# Editing a nanobody against a Brochothrix head-tail adaptor

An isoleucine, flanked by a glycine and an aspartate, stands out on one strand of the head-tail adaptor protein from Brochothrix thermosphacta. That strand and a nearby patch of lysines and hydrophobic residues form the site for our nanobody. Every structure and binding outcome here is predicted by computer, not measured.

Target: MGYESAKLDKRITFYSKERTVNSNGIDVVKPVEKFTCWARIRQQYLNEIYSSFGNEALEDVVTIIIRHQQIEEIKNNWLIKMNNKNYEIKKINTDVSEKKWTTILAKEVSV

Starting nanobody: QVQLQESGGGLVQAGGSLRLSCAASGRGVGIYAMGWFRQAPGKEREFVATVNYITDRTVYADFVKGRFTLSRDNAKNMVYLQMNSLKPEDTAVYYCGASSTSSSRPRPSTYNYWGQGTQVTVSS

Predicted structure:
């Protein structure tokens, strides 16, 4: 079953990663908002696809589908926030020939 | 280069309290998480309490939830562990750890900076 545009029913927000220097402290990594769009979320059955990456790599991964055209290019090192959960982008696949869909493989940041 | 220094350990009777402190210093490495781990003699180092700076969430190991509280002083770049209702099985060396990776799990293998450790001994 392919993707249908009428089924983008979730709002997601993209964030870049920025270093923030604490007074007299260390650099911590904080998210900085980029933009929000509509998406569809699918749970991945990852043990069949990613068994070679170990158990930590297999947990909390989802497939996120968005429209190809967005206000800016999405970077591989960005974060996604949806429903108070944070995800790290693992892979971006963009349909360059039909320019309809971008598929993002993302892993939930635990805790 | 991140350097971590623990303090506040000691000998305390069962039911007592201790407050551990971790001073962090160093720049040039972005830190995603910090927290506390412990290691009893003959056992592997284990997760106690951590904070994740991406999610701004604090999590506790099941065995310490409700008795220990992790807190932060960002102005002093300190992380604390308030340990109440201590039990003899809490006896261990307590380590402050930090992670420069975005790994999602609070396990020793995902933390790459460690302090020297501070001994906590709980007598019955």
């Amino acid at each position: 079953m392919g993707y249908e545009s009428a089924k983008l029913d979730k709002r997601i927000t993209f964030y870049s990663k920025e270093r923030t220097v604490n007074s007299n402290g260390i650099d911590v990594v904080k998210p900085v908002e980029k933009f929000t769009c509509w998406a569809r979320i699918r749970q991945q059955y990852l043990n069949e696809i990613y068994s070679s990456f170990g158990n930590e790599a297999l947990e909390d991964v989802v497939t996120i589908i968005i429209r190809h055209q967005q206000i800016e290019e999405i970077k591989n090192n960005w974060l996604i926030k949806m429903n108070n959960k944070n995800y790290e982008i693992k892979k971006i696949n963009t349909d360059v020939s039909e320019k309809k869909w971008t598929t993002i493989l993302a892993k939930e940041v635990s805790v | 280069q991140v350097q971590l220094q623990e303090s506040g350990g000691g000998l305390v009777q069962a039911g007592g309290s201790l407050r551990l402190s971790c001073a962090a210093s160093g720049r040039g490495v972005g830190i995603y998480a910090m927290g506390w781990f412990r290691q009893a003699p003959g056992k592997e180092r284990e997760f106690v309490a951590t904070v994740n700076y991406i999610t701004d969430r604090t999590v506790y190991a099941d065995f310490v939830k409700g008795r220990f509280t992790l807190s932060r002083d960002n102005a002093k770049n300190m992380v604390y562990l308030q340990m109440n209702s201590l039990k003899p099985e809490d006896t261990a060396v307590y380590y402050c750890g930090a992670s420069s990776t975005s790994s999602s799990r609070p396990r020793p293998s995902t933390y790459n900076y460690w302090g020297q450790g501070t001994q906590v001994t709980v007598s019955s």

Numbering runs sequentially along each chain, without an antibody scheme. Initially, the nanobody's CDR1 loop pairs its backbone with target D27 and V29, CDR2 reaches target L79, N86, V109 and V111, and CDR3 meets target E88 and S110. Each candidate edits the best nanobody so far, called the template, and is compared with it.

## 1. D56Y

Q: D56 in CDR2 has no consistent contact with the target. What does tyrosine do here?

A: The edit is expected to hurt, and no reliable binding arrangement emerges. The ring may be too bulky, but contacts offer no explanation.

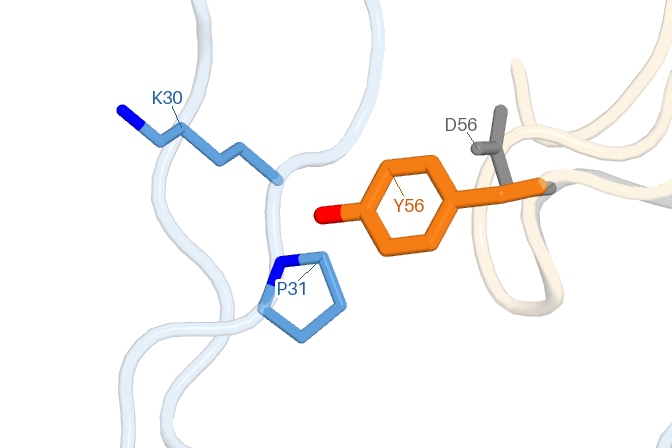
D56Y near target K30 and P31, with the old side chain gray, the new one orange and target residues blue. These views use one predicted model apiece and draw its polar contacts as dashes; some don't hold up in repeat predictions, and the text doesn't count them.

## 2. R105S

Q: R105 in CDR3 only grazes target S110. What happens with serine?

A: Predicted binding is about the same, so the template stays. Serine also brushes S110, suggesting that arginine's length and charge contribute little.

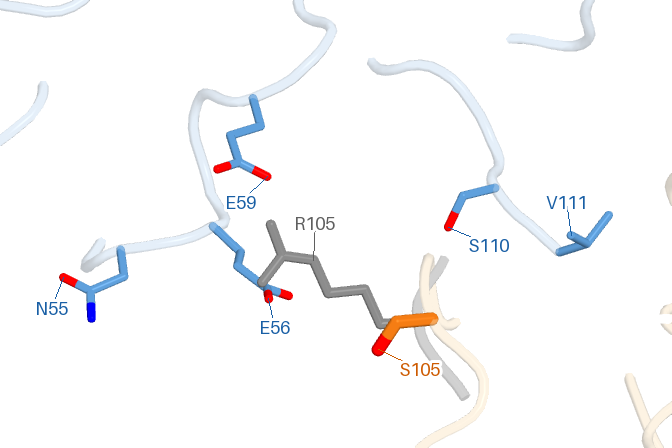
R105S with target N55, E56, E59, S110 and V111.

## 3. G30V

Q: G30 in CDR1 lightly touches target R19, D27 and V29. How does valine compare?

A: G30V is predicted to boost binding and becomes the template. Valine nestles against target R19, D27, V28 and V29, probably filling space that glycine leaves empty. Its branched shape also suits an extended backbone. Elsewhere, nanobody N52 gains contact with target V111 and nanobody R105 with target S110, while nanobody I54 leaves target V29.

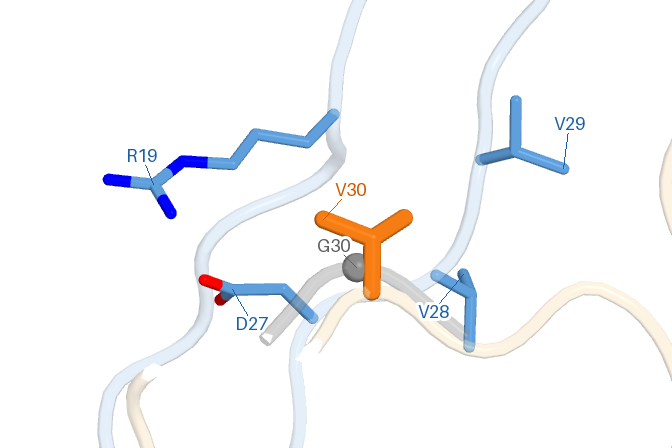
G30V with target R19, D27, V28 and V29.

## 4. Y32V

Q: Y32 in CDR1 rests against target V29. What if it becomes valine?

A: This candidate is expected to be a weaker binder. Valine still reaches target V29, but nanobody contacts with target I26, N86 and S110 are lost, despite new backbone hydrogen bonds to target N24 and I26. The larger ring may help position the surrounding loops.

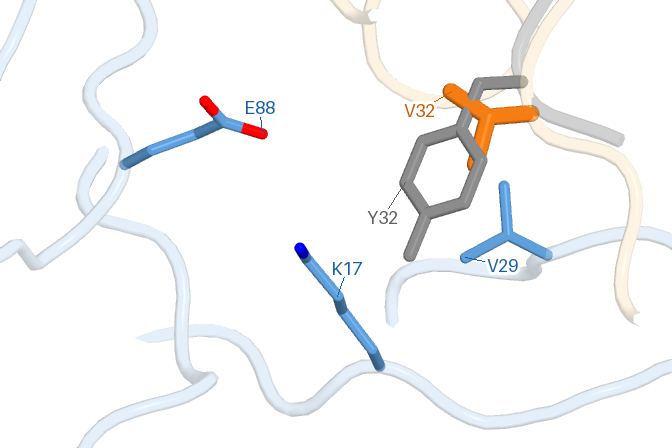
Y32V with target K17, V29 and E88.

## 5. S102D

Q: S102 in CDR3 forms a hydrogen bond with target E88. How does aspartate fare?

A: The calculation disfavors it. Aspartate forms a salt bridge with target K17, but the E88 bond disappears and nanobody I54 shifts off target N86 and V109. Losing the hydroxyl and placing a negative charge near E88 may outweigh the new bridge.

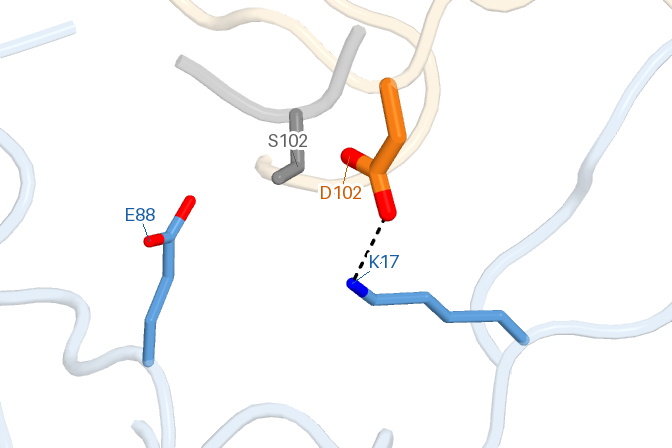
S102D with target K17 and E88.

## 6. I31R

Q: I31 in CDR1 lies against target I26, and its backbone bonds to those of target D27 and V29. What does arginine change?

A: It is predicted to diminish binding sharply, leaving no dependable placement on the target. A long, charged side chain probably fits poorly against hydrophobic I26 and disturbs the backbone pairing.

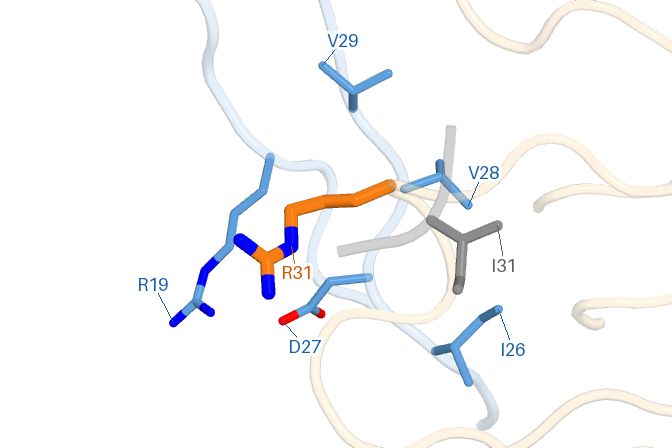
I31R laid onto the template's pose, with target R19, I26, D27, V28 and V29.

## 7. I31V

Q: What about valine at I31, beside target I26 and paired with target D27 and V29?

A: Expected affinity hardly moves, and the template keeps isoleucine. Valine preserves both the packing and the backbone bonds. A branched hydrophobic side chain seems sufficient, even with one carbon fewer.

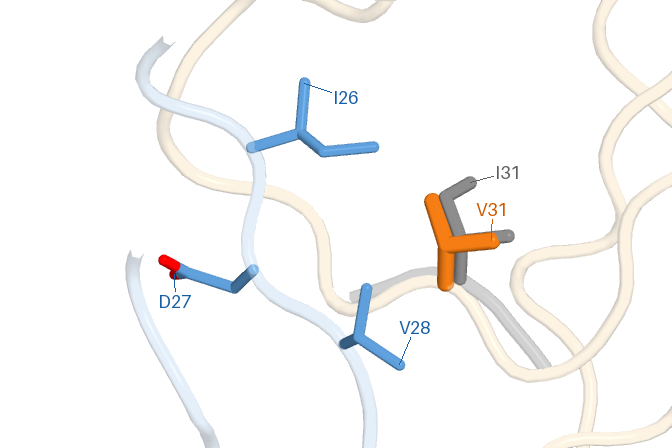
I31V with target I26, D27 and V28.

## 8. S102R

Q: What if arginine replaces S102, the hydrogen-bond partner of target E88?

A: This is expected to hurt badly, and the complex has no convincing model. Arginine could in principle pair with E88, but it is much larger than serine and may be repelled by target K17.

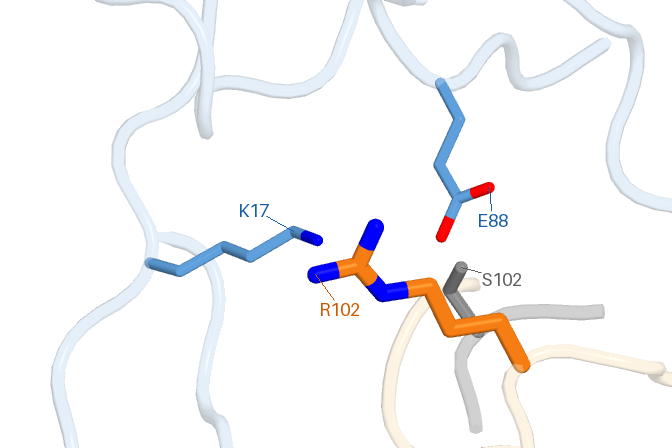
S102R with target K17 and E88.

## 9. M34P

Q: M34 in CDR1 makes no lasting target contact. What is the effect of proline?

A: M34P is expected to reduce affinity. Proline makes no lasting contact either, yet others rearrange, with nanobody A24 losing its packing against target I26. This position usually faces a nanobody's core, so proline may distort the base of the loop.

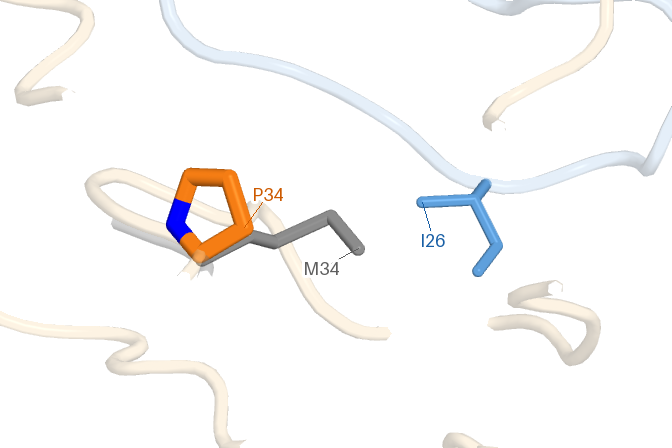
M34P with target I26.

## 10. T55V

Q: T55 in CDR2 sits against target N86, V109 and V111. How does similarly shaped valine do?

A: The calculation strongly disfavors it and finds no trustworthy pose. Valine swaps a hydroxyl for a methyl, so polarity may matter here, although the contacts show no specific role for that hydroxyl.

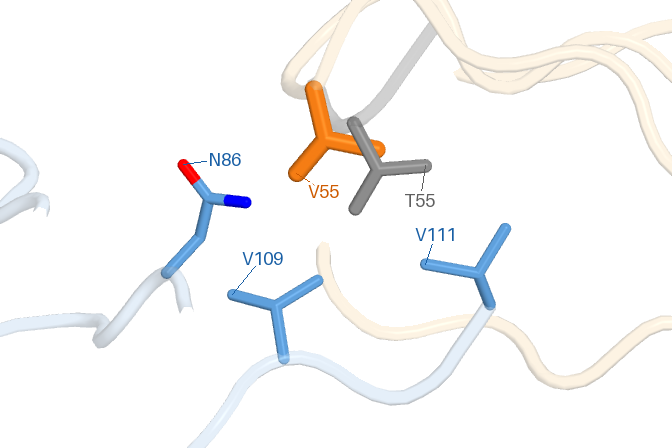
T55V with target N86, V109 and V111.

## 11. I31Q

Q: I31 touches target I26 and pairs with target D27 and V29. What happens with neutral glutamine?

A: This candidate is expected to be a far weaker binder, with no well-defined position on the target. Arginine's charge was evidently not the whole story: the position appears to prefer a hydrophobic, branched side chain.

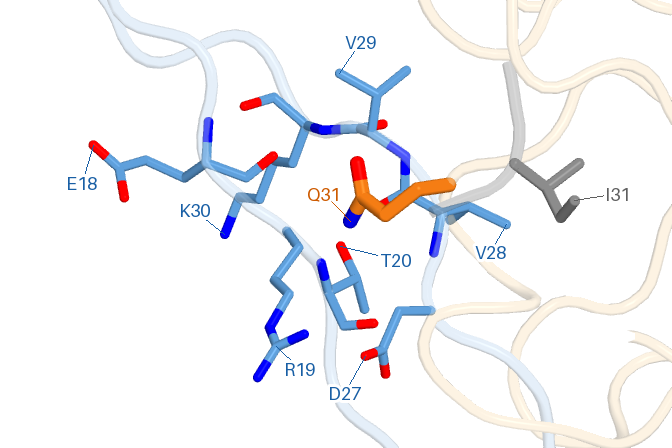
I31Q laid onto the template's pose, with target E18, R19, T20, D27, V28, V29 and K30.

## 12. V30A

Q: Nanobody V30 contacts target R19, D27, V28 and V29. How does alanine compare?

A: A large drop in binding is predicted. Alanine retains only R19, and nanobody A24 and I54 lose packing against target I26 and N86, respectively. Like glycine, it is probably too small to fill the space.

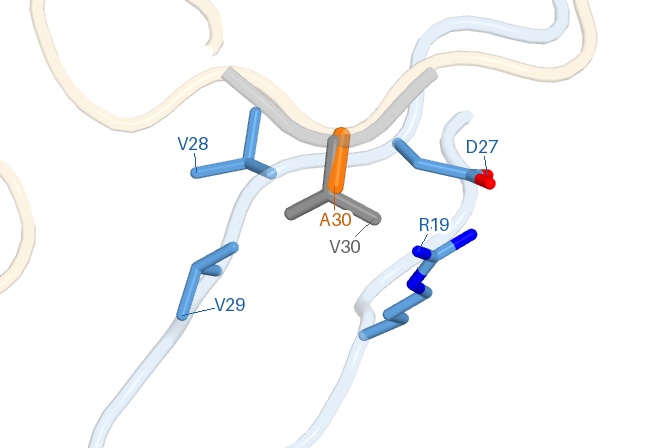
V30A with target R19, D27, V28 and V29.

## 13. S102V

Q: S102 bonds to target E88 through its hydroxyl. What does valine do instead?

A: The edit is expected to reduce affinity. Valine touches E88 but cannot hydrogen-bond through its side chain, and nanobody N52 loses target V111. Together, the variants suggest that this spot suits something small, polar and uncharged.

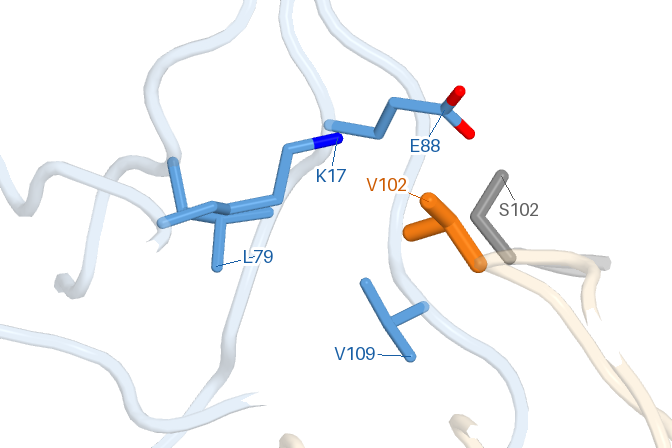
S102V with target K17, L79, E88 and V109.

## 14. I54D

Q: I54 in CDR2 leans on target L79, N86 and V109. What follows from an aspartate?

A: I54D is expected to enhance affinity and joins G30V in the template. The pose shifts: D54 packs against target K17 and V29, forming a salt bridge with the former and a backbone hydrogen bond with the latter. Nanobody T55 takes over target L79 and bonds to target K81, while nanobody V29 pairs with target D27.

The charge pair and added backbone bonds probably outweigh the lost packing, including that of nanobody V30 on target V28 and V29.

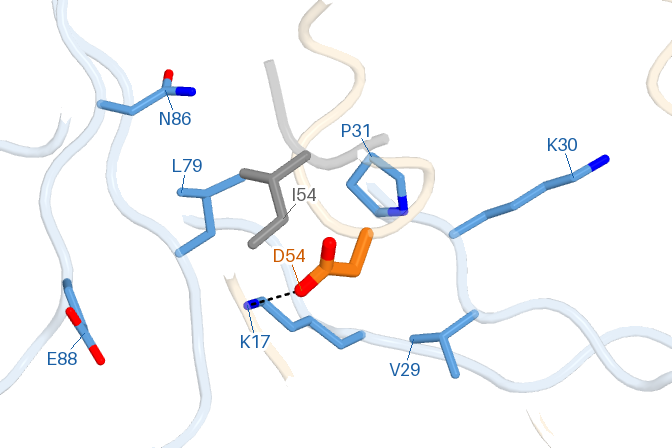
I54D with target K17, V29, K30, P31, L79, N86 and E88.

## 15. T55V

Q: T55 now touches target L79 and V111, with a backbone hydrogen bond to target K81. How does valine fare in this setting?

A: It is disfavored by the calculation, though less severely than before. Valine keeps L79 and K81 but loses V111. Nanobody R57 trades hydrogen bonds with target N86 and S110 for one with V111, and nanobody S102 loses its bond to target K17. Threonine's polarity may help organize the loop in both poses.

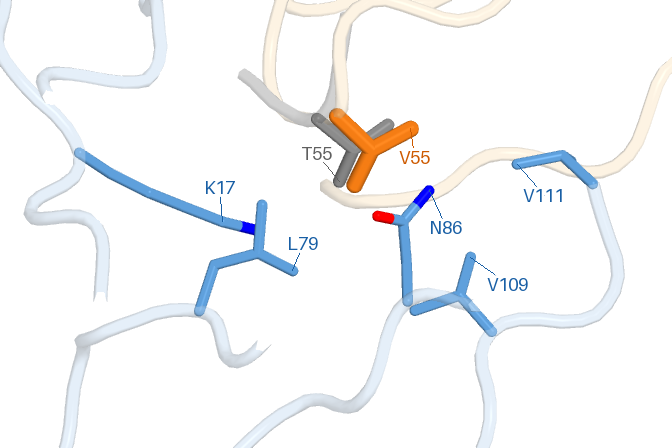
T55V with target K17, L79, N86, V109 and V111.

## 16. R27Q

Q: R27 in CDR1 just skims target G25. What does glutamine change?

A: The calculation sees little difference, so the template stands. Glutamine skims G25 too, and nanobody G28 gains a backbone bond to it. The side chain appears peripheral.

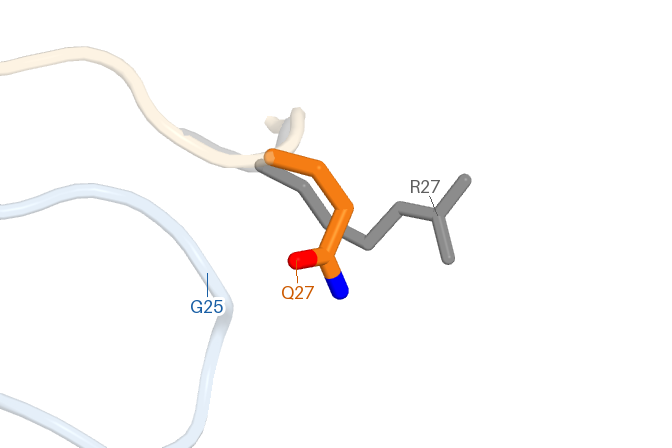
R27Q with target G25.

## What this target wants

The best design is G30V/I54D. It is predicted to bind far better than the starting nanobody, with moderate confidence in the modelled interface.

Final nanobody: QVQLQESGGGLVQAGGSLRLSCAASGRGVVIYAMGWFRQAPGKEREFVATVNYDTDRTVYADFVKGRFTLSRDNAKNMVYLQMNSLKPEDTAVYYCGASSTSSSRPRPSTYNYWGQGTQVTVSS

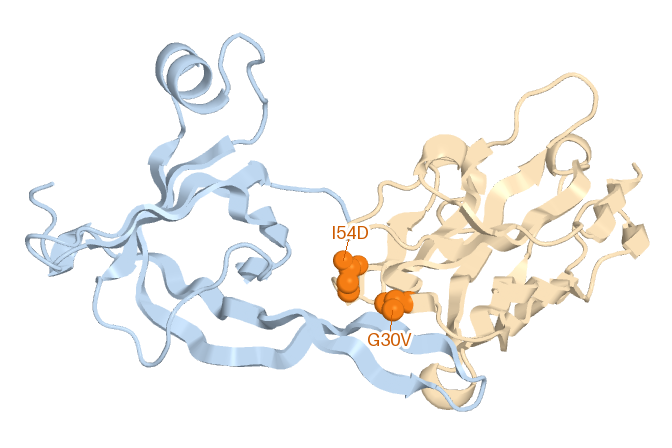
The final complex, with the target pale blue, the nanobody pale orange and the changed side chains as orange spheres.

The predictions favor a CDR1 that pairs its backbone with target D27 and V29. It does best with valine at nanobody position 30, isoleucine or valine at 31 against target I26, and tyrosine at 32 against target V29.

In CDR2, they favor aspartate at 54 to meet target K17 and threonine at 55 against target L79 and V111. In CDR3, they favor serine at 102, which bonds to target E88 or K17 depending on the pose. Nanobody positions 27 and 105 tolerate the polar replacements tried.

The calculations argue against shrinking nanobody positions 30 or 32, long polar side chains at 31, proline at 34, valine at 55, tyrosine at 56, and charged or hydrophobic replacements at 102. A salt bridge to target K17 does not guarantee a predicted gain: it accompanies one from position 54, but a loss from position 102.